# Side-chain swaps in a nanobody against a Clavibacter BON domain-containing protein

The starting design is a 113-residue nanobody modelled against a BON domain-containing protein from Clavibacter. It lies across the target's strands and adjoining loops, which it meets through CDR2, CDR3 and part of its framework.

Target sequence: MTLTGAVEWQYERAAARCAIAGLTGVSAVVNDITLNQRLASTQTAGHIRAALIRNATIDAAHVHVTTAGTTVTLAGRVRSHAERQQAESTAWASPHVERVLNDIVVGR

Starting design: QVQLQESGGGLVQPGGSLRLSCAASGTSSRLLNVGWYRQAPGKERELVASIFDSGETNYAESVEGRFTISRDNVKNTLYLQMNSLKPEDTAMYYCRDFDRDSWGQGTQVTVSS

The two are predicted to dock like this:
Amino acid sequence: MTLTGAVEWQYERAAARCAIAGLTGVSAVVNDITLNQRLASTQTAGHIRAALIRNATIDAAHVHVTTAGTTVTLAGRVRSHAERQQAESTAWASPHVERVLNDIVVGR
Amino acid sequence: QVQLQESGGGLVQPGGSLRLSCAASGTSSRLLNVGWYRQAPGKERELVASIFDSGETNYAESVEGRFTISRDNVKNTLYLQMNSLKPEDTAMYYCRDFDRDSWGQGTQVTVSS
Repeated sequence: MTLTGAVEWQYERAAARCAIAGLTGVSAVVNDITLNQRLASTQTAGHIRAALIRNATIDAAHVHVTTAGTTVTLAGRVRSHAERQQAESTAWASPHVERVLNDIVVGR
Repeated sequence: QVQLQESGGGLVQPGGSLRLSCAASGTSSRLLNVGWYRQAPGKERELVASIFDSGETNYAESVEGRFTISRDNVKNTLYLQMNSLKPEDTAMYYCRDFDRDSWGQGTQVTVSS
């Protein structure tokens, strides 16, 4: 089954996949849902890093945020998988992001 | 714009060593936040090691203690020293500049007896 369409936020796209994946008779889901078009901003990396620093559940001291157009790369190190996922969610919350590459390593 | 070129791959026996190089060129070719990735056939690309402008390094658990990432800012070159190589390290190795989202062409590493 292939999902198509456009949504405003990543969490909406992820929710559509989850809603379909449990249905009887569905053996595979191709999620071709896109995000509505976004404009790149030169402030995106700084905004995301500031948001990570304000989040008390993440030790952001070793997290690096870089941007190329509307693609964000998260790299560096956090102490838990929960922190890694929170960092990714923070990047997706930006209205200037269309793709997130999460290369954060969990360790220490 | 930056262009990245890997070299130093090859065929090596288990327990052997290789040193990969990634040379950067272009108008603004300074390497600041960079890493090595690898992709084995039929598998997803994975981060192997990274080094940042601060000098901080990070390694995938599978290579920690065996691989060492380093950078020569004068030559504008990224290195990956790979020791105690295992068959599971067989992959195409790529360097990446995180700030520009630029990738090299890759260099093949094959560990086989």

Numbering is sequential along each chain and follows no antibody scheme. In the binder's CDR2, Phe52 rests on target His64, Ala75 and Gly76, Glu56 hydrogen-bonds to target His62 and His64 and pairs with target Arg77, and Asn58 meets target Gly76 and Arg77. In CDR3, Arg96 engages target Thr73 and Asp103, while Phe98 lies against target Thr66. The framework residues Tyr37 and Leu47 also contact target Asp103.

All structures and effects on binding described here are computed predictions, and none has been measured.

## 1. F52H

The first mutant puts histidine in place of binder Phe52, whose ring covers target His64, Ala75 and Gly76. Computed scoring places F52H far below the running best, which remains the starting design. The mutant cannot be positioned reliably on the target. Histidine is smaller and more polar than phenylalanine, so it may cover this patch poorly.

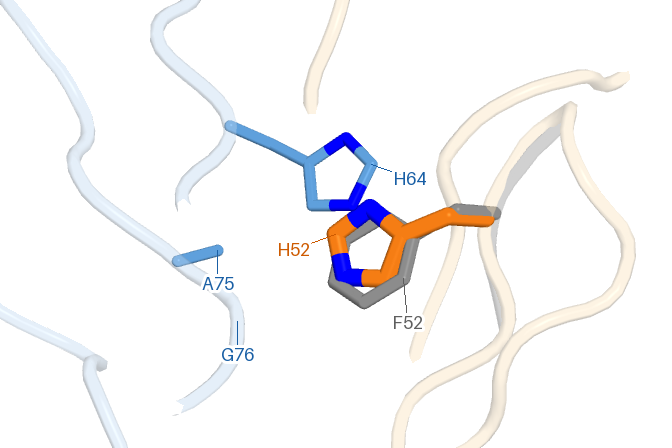
F52H laid onto the earlier design's pose, with the old side chain gray, the new one orange and target His64, Ala75 and Gly76 blue. The close-ups each come from a single predicted structure, whose polar contacts are dashed; the text counts only contacts that most of the models share.

## 2. N58S

Binder Asn58, which lies against target Gly76 and hydrogen-bonds to target Arg77, is shortened to serine. The prediction is that N58S strengthens binding, and the swap is carried forward. Serine keeps the Gly76 contact but gives up the bond to Arg77. A smaller polar side chain may fit more easily beside this target loop.

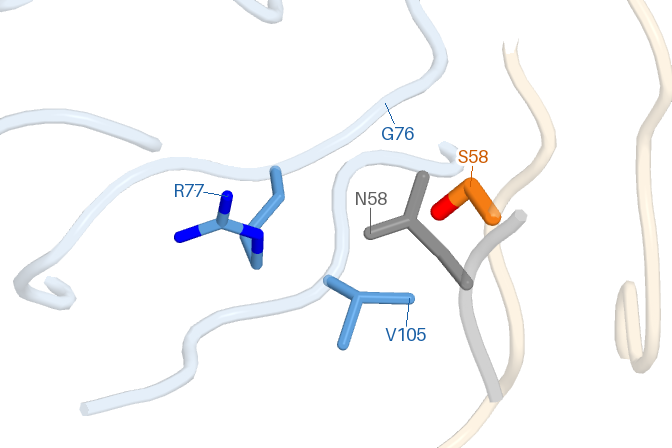
N58S beside target Gly76, Arg77 and Val105.

## 3. R96W

In CDR3, tryptophan replaces Arg96, which hydrogen-bonds to target Thr73 in the running best. The R96W change is predicted to hurt binding severely and is dropped. No dependable bound arrangement emerges. A rigid, neutral ring probably cannot reproduce arginine's polar reach, or complement the negative charge of nearby target Asp103.

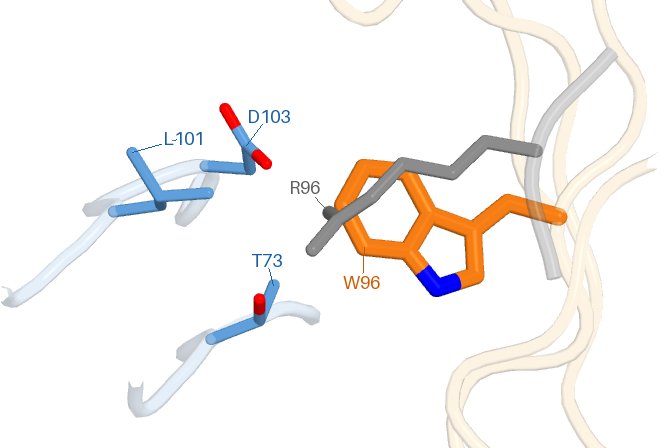
R96W with target Thr73, Leu101 and Asp103.

## 4. F52S

This mutant places serine at binder position 52, where phenylalanine contacts target His64, Ala75 and Gly76. With F52S, modelled binding goes down sharply, so Phe52 stays. The geometry of the complex becomes uncertain. Serine offers almost none of the ring's nonpolar surface and would likely leave the patch uncovered.

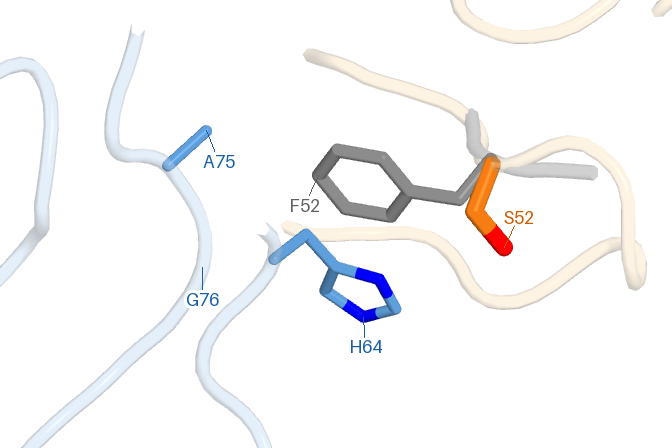
F52S laid onto the earlier design's pose, with target His64, Ala75 and Gly76.

## 5. R100A

Arg100 of CDR3, which only grazes target Ala68, is trimmed to alanine. There is reason to expect that R100A makes binding neither much stronger nor much weaker, and the running best is unchanged. Alanine makes the same marginal contact, suggesting that arginine's length and charge contribute little here.

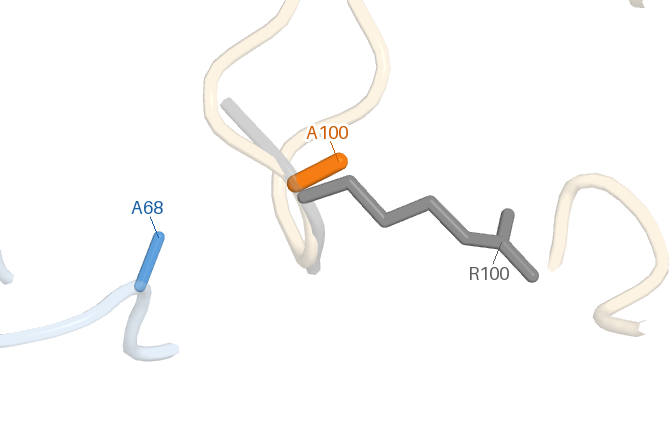
R100A near target Ala68.

## 6. F52I

Isoleucine, a branched aliphatic residue, replaces binder Phe52 over target His64, Ala75 and Gly76. The F52I variant loses a great deal of predicted affinity and is set aside. Its placement is too uncertain for contacts to be assigned. Hydrophobicity alone seems insufficient, perhaps because a branched chain cannot lie against the target as a flat ring does.

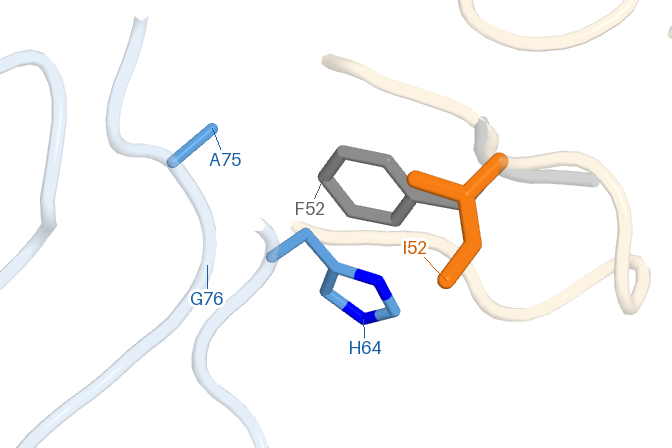
F52I superposed on the earlier design's pose, with target His64, Ala75 and Gly76.

## 7. F52H

Histidine is now tried in the binder carrying Ser58, where Phe52 still rests on target His64, Ala75 and Gly76. The computation ranks F52H far beneath the running best, and it is discarded. Again there is no trustworthy model of the complex, so Ser58 apparently cannot compensate for losing the phenyl ring.

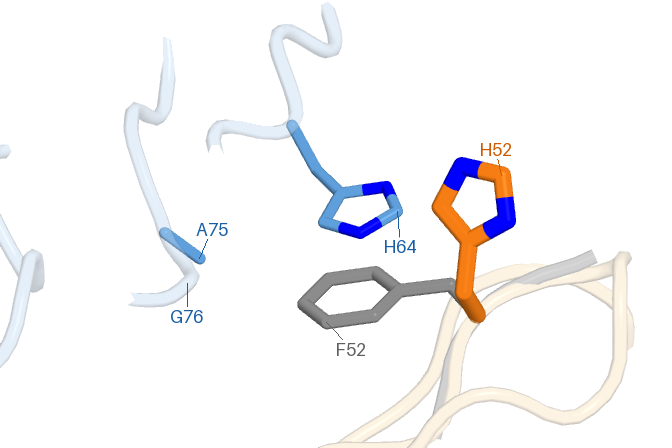
F52H overlaid on the earlier design's pose, beside target His64, Ala75 and Gly76.

## 8. E56V

Valine replaces Glu56 of CDR2, which both hydrogen-bonds to and lies against target His62 and His64. E56V is expected to weaken binding greatly and is not kept. The mutant finds no well-defined position on the target. Valine's short, nonpolar side chain cannot accept hydrogen bonds from the histidines, which probably accounts for the loss.

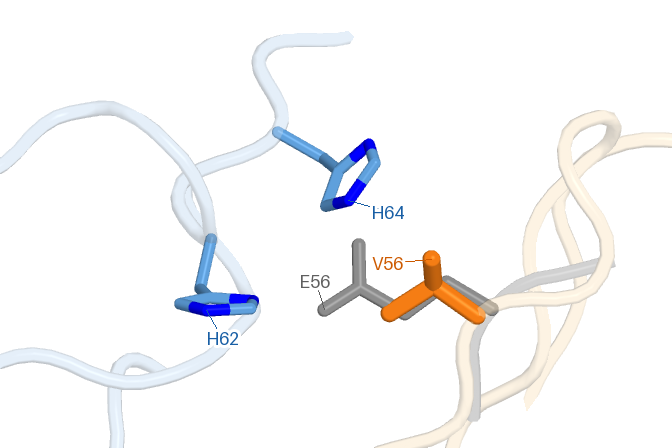
E56V with target His62 and His64.

## 9. D101A

Binder Asp101, in CDR3, forms a salt bridge with target Arg99 and is swapped for alanine. The D101A change hurts predicted binding, so the aspartate is retained. Alanine loses the bridge and merely brushes target Ala68. The charge pair appears to be useful, in contrast to the seemingly dispensable charge of neighbouring binder Arg100.

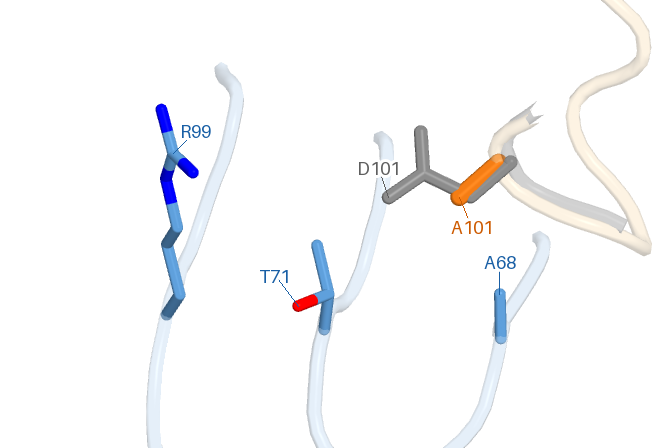
D101A with target Ala68, Thr71 and Arg99.

## 10. D99H

Histidine replaces Asp99 of CDR3, which makes only glancing contact with target Thr66, Thr67 and Ala68. With D99H, computed binding goes up, and this mutant becomes the running best. His99 settles against target Thr66, while Asn33 in the binder's CDR1 exchanges simple contact with that threonine for a hydrogen bond. The gain may come from the ring's fuller contact, the new bond, or both.

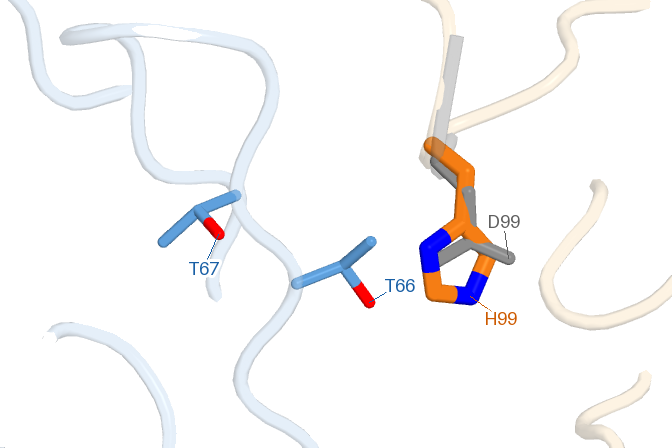
D99H beside target Thr66 and Thr67.

## 11. S58Y

Binder Ser58, which now touches target Gly76 and hydrogen-bonds to its backbone, is enlarged to tyrosine. The modelling gives reason to expect that S58Y makes binding much weaker, and serine stays. No reliable binding mode is found. With serine favored over asparagine and tyrosine strongly disfavored, space beside this loop seems limited.

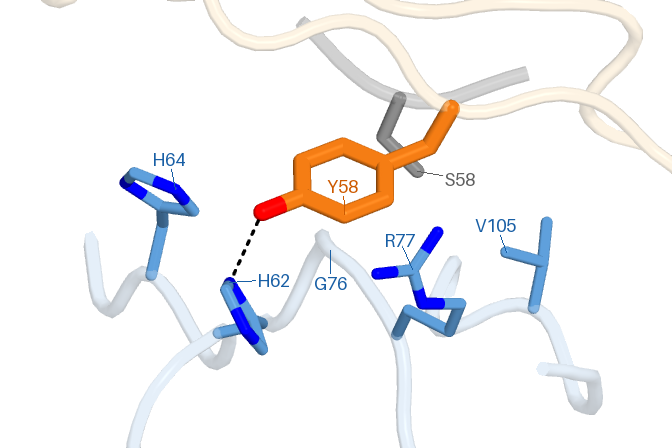
S58Y among target His62, His64, Gly76, Arg77 and Val105.

## 12. F98M

Phe98 of CDR3, lying across target Thr66 and Thr73, is swapped for methionine. The F98M variant gains predicted affinity and becomes the running best. Methionine touches the same threonines, while binder Glu56 stops resting against target His64 but keeps its hydrogen bond there. These contacts do not explain the gain, although a subtle difference in fit is possible.

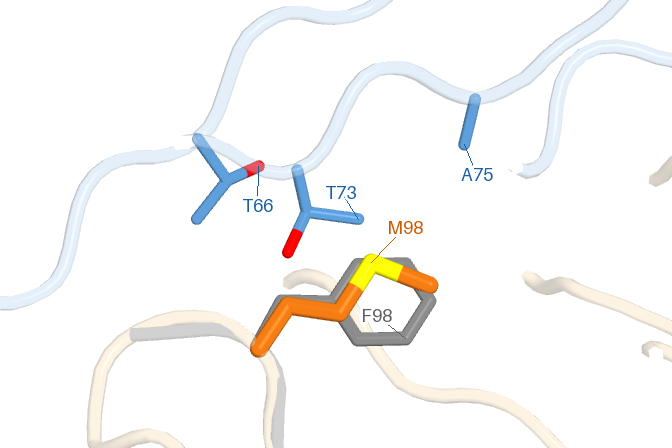
F98M with target Thr66, Thr73 and Ala75.

## 13. H99S

Serine takes the place of binder His99, which sits against target Thr66. Computed scoring puts H99S below the running best, so histidine remains. Serine only skims target Thr66, Thr67 and Ala68, much as aspartate does. This suggests that histidine helps through the contact it makes, beyond any benefit of removing a negative charge.

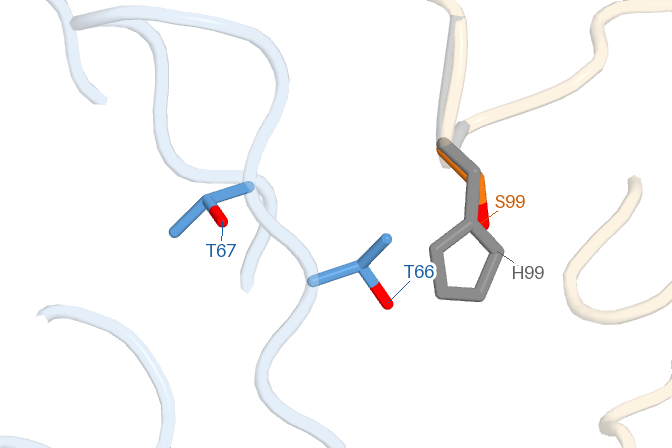
H99S beside target Thr66 and Thr67.

## 14. F52L

Leucine is substituted for binder Phe52, the CDR2 residue covering target His64, Ala75 and Gly76. The expectation is that F52L weakens binding severely, and the swap is rejected. The complex cannot be modelled with confidence. Leucine moves the branch point further out than isoleucine yet offers no rescue, which points to a need for a broad, flat surface.

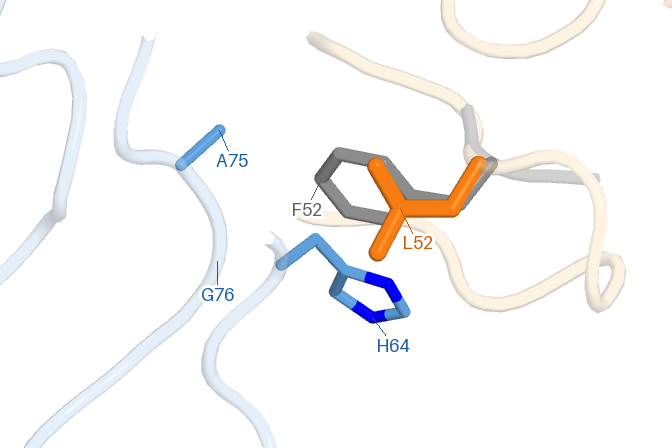
F52L laid onto the earlier design's pose, with target His64, Ala75 and Gly76.

## 15. E56H

Histidine replaces binder Glu56, which hydrogen-bonds to target His62 and His64 and leans on the former. The E56H change is computed to hurt binding badly, so glutamate is kept. The mutant's bound position is unresolved. Since polar histidine and nonpolar valine both fare poorly, the target histidines probably favor glutamate's particular reach and negative charge.

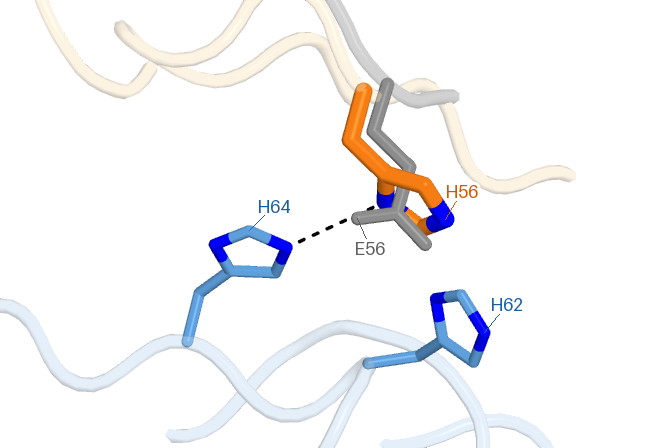
E56H with target His62 and His64.

## 16. M98Y

Binder Met98, in contact with target Thr66 and Thr73, is changed to tyrosine. With M98Y, predicted binding stays about where it is, and the running best keeps methionine. Tyrosine rests on the same threonines. An aromatic ring thus appears acceptable, so methionine's advantage over phenylalanine is unlikely to reflect smaller size or flexibility alone.

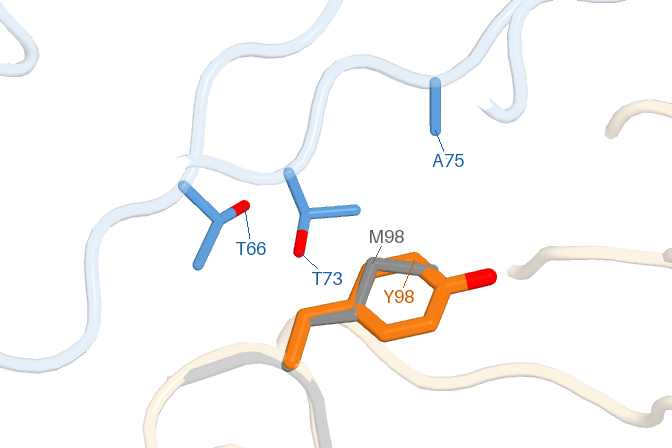
M98Y with target Thr66, Thr73 and Ala75.

## 17. F52H

In the binder carrying Ser58, Met98 and His99, histidine replaces Phe52 at its contact with target His64, Ala75 and Gly76. The prediction places F52H far below the running best, which stands. Once more, no credible docking emerges. The gains in CDR3 do not seem to relax the need for a large, nonpolar ring in CDR2.

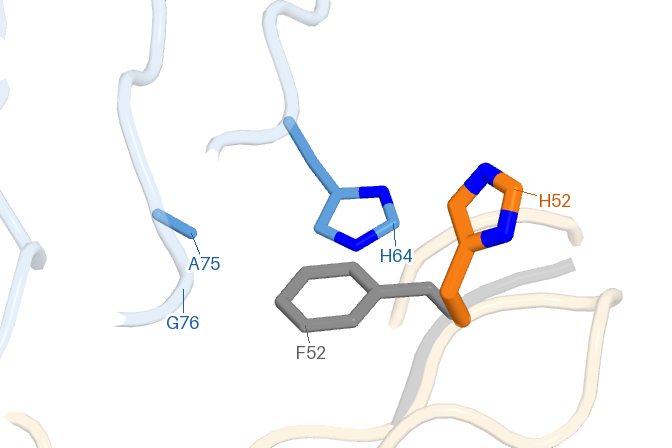
F52H superposed on the earlier design's pose, near target His64, Ala75 and Gly76.

## The final design and what the target favors

The best design overall carries N58S, F98M and D99H. Its predicted binding is far better than that of the starting design, and its interface is modelled with confidence.

Final design: QVQLQESGGGLVQPGGSLRLSCAASGTSSRLLNVGWYRQAPGKERELVASIFDSGETSYAESVEGRFTISRDNVKNTLYLQMNSLKPEDTAMYYCRDMHRDSWGQGTQVTVSS

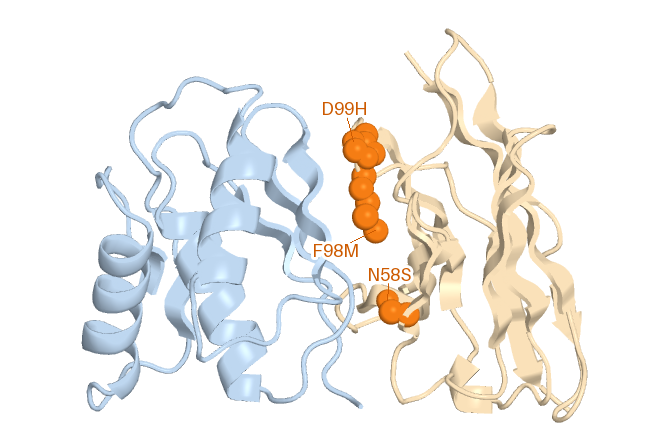
The whole final complex, with the target pale blue, the binder pale orange and the side chains that differ from the start as orange spheres.

The predictions favor a binder anchored by Phe52, Glu56 and Arg96. These supply a flat, nonpolar ring over target His64, Ala75 and Gly76, a carboxylate for target His62 and His64, and a long, positive side chain for target Thr73 and Asp103. Binder Asp101 is also worth keeping, probably for its pairing with target Arg99. Binder Asn33, Tyr37 and Leu47 make contacts too, but their importance is untested.

Around these anchors, the predictions favor a small polar serine at binder position 58, methionine or tyrosine at 98 across the target threonines, and histidine at 99 against target Thr66. Position 100 accepts arginine or alanine about equally. They argue against histidine, serine, isoleucine or leucine at 52, valine or histidine at 56, tyrosine at 58 and tryptophan at 96, and less strongly against serine at 99 and alanine at 101.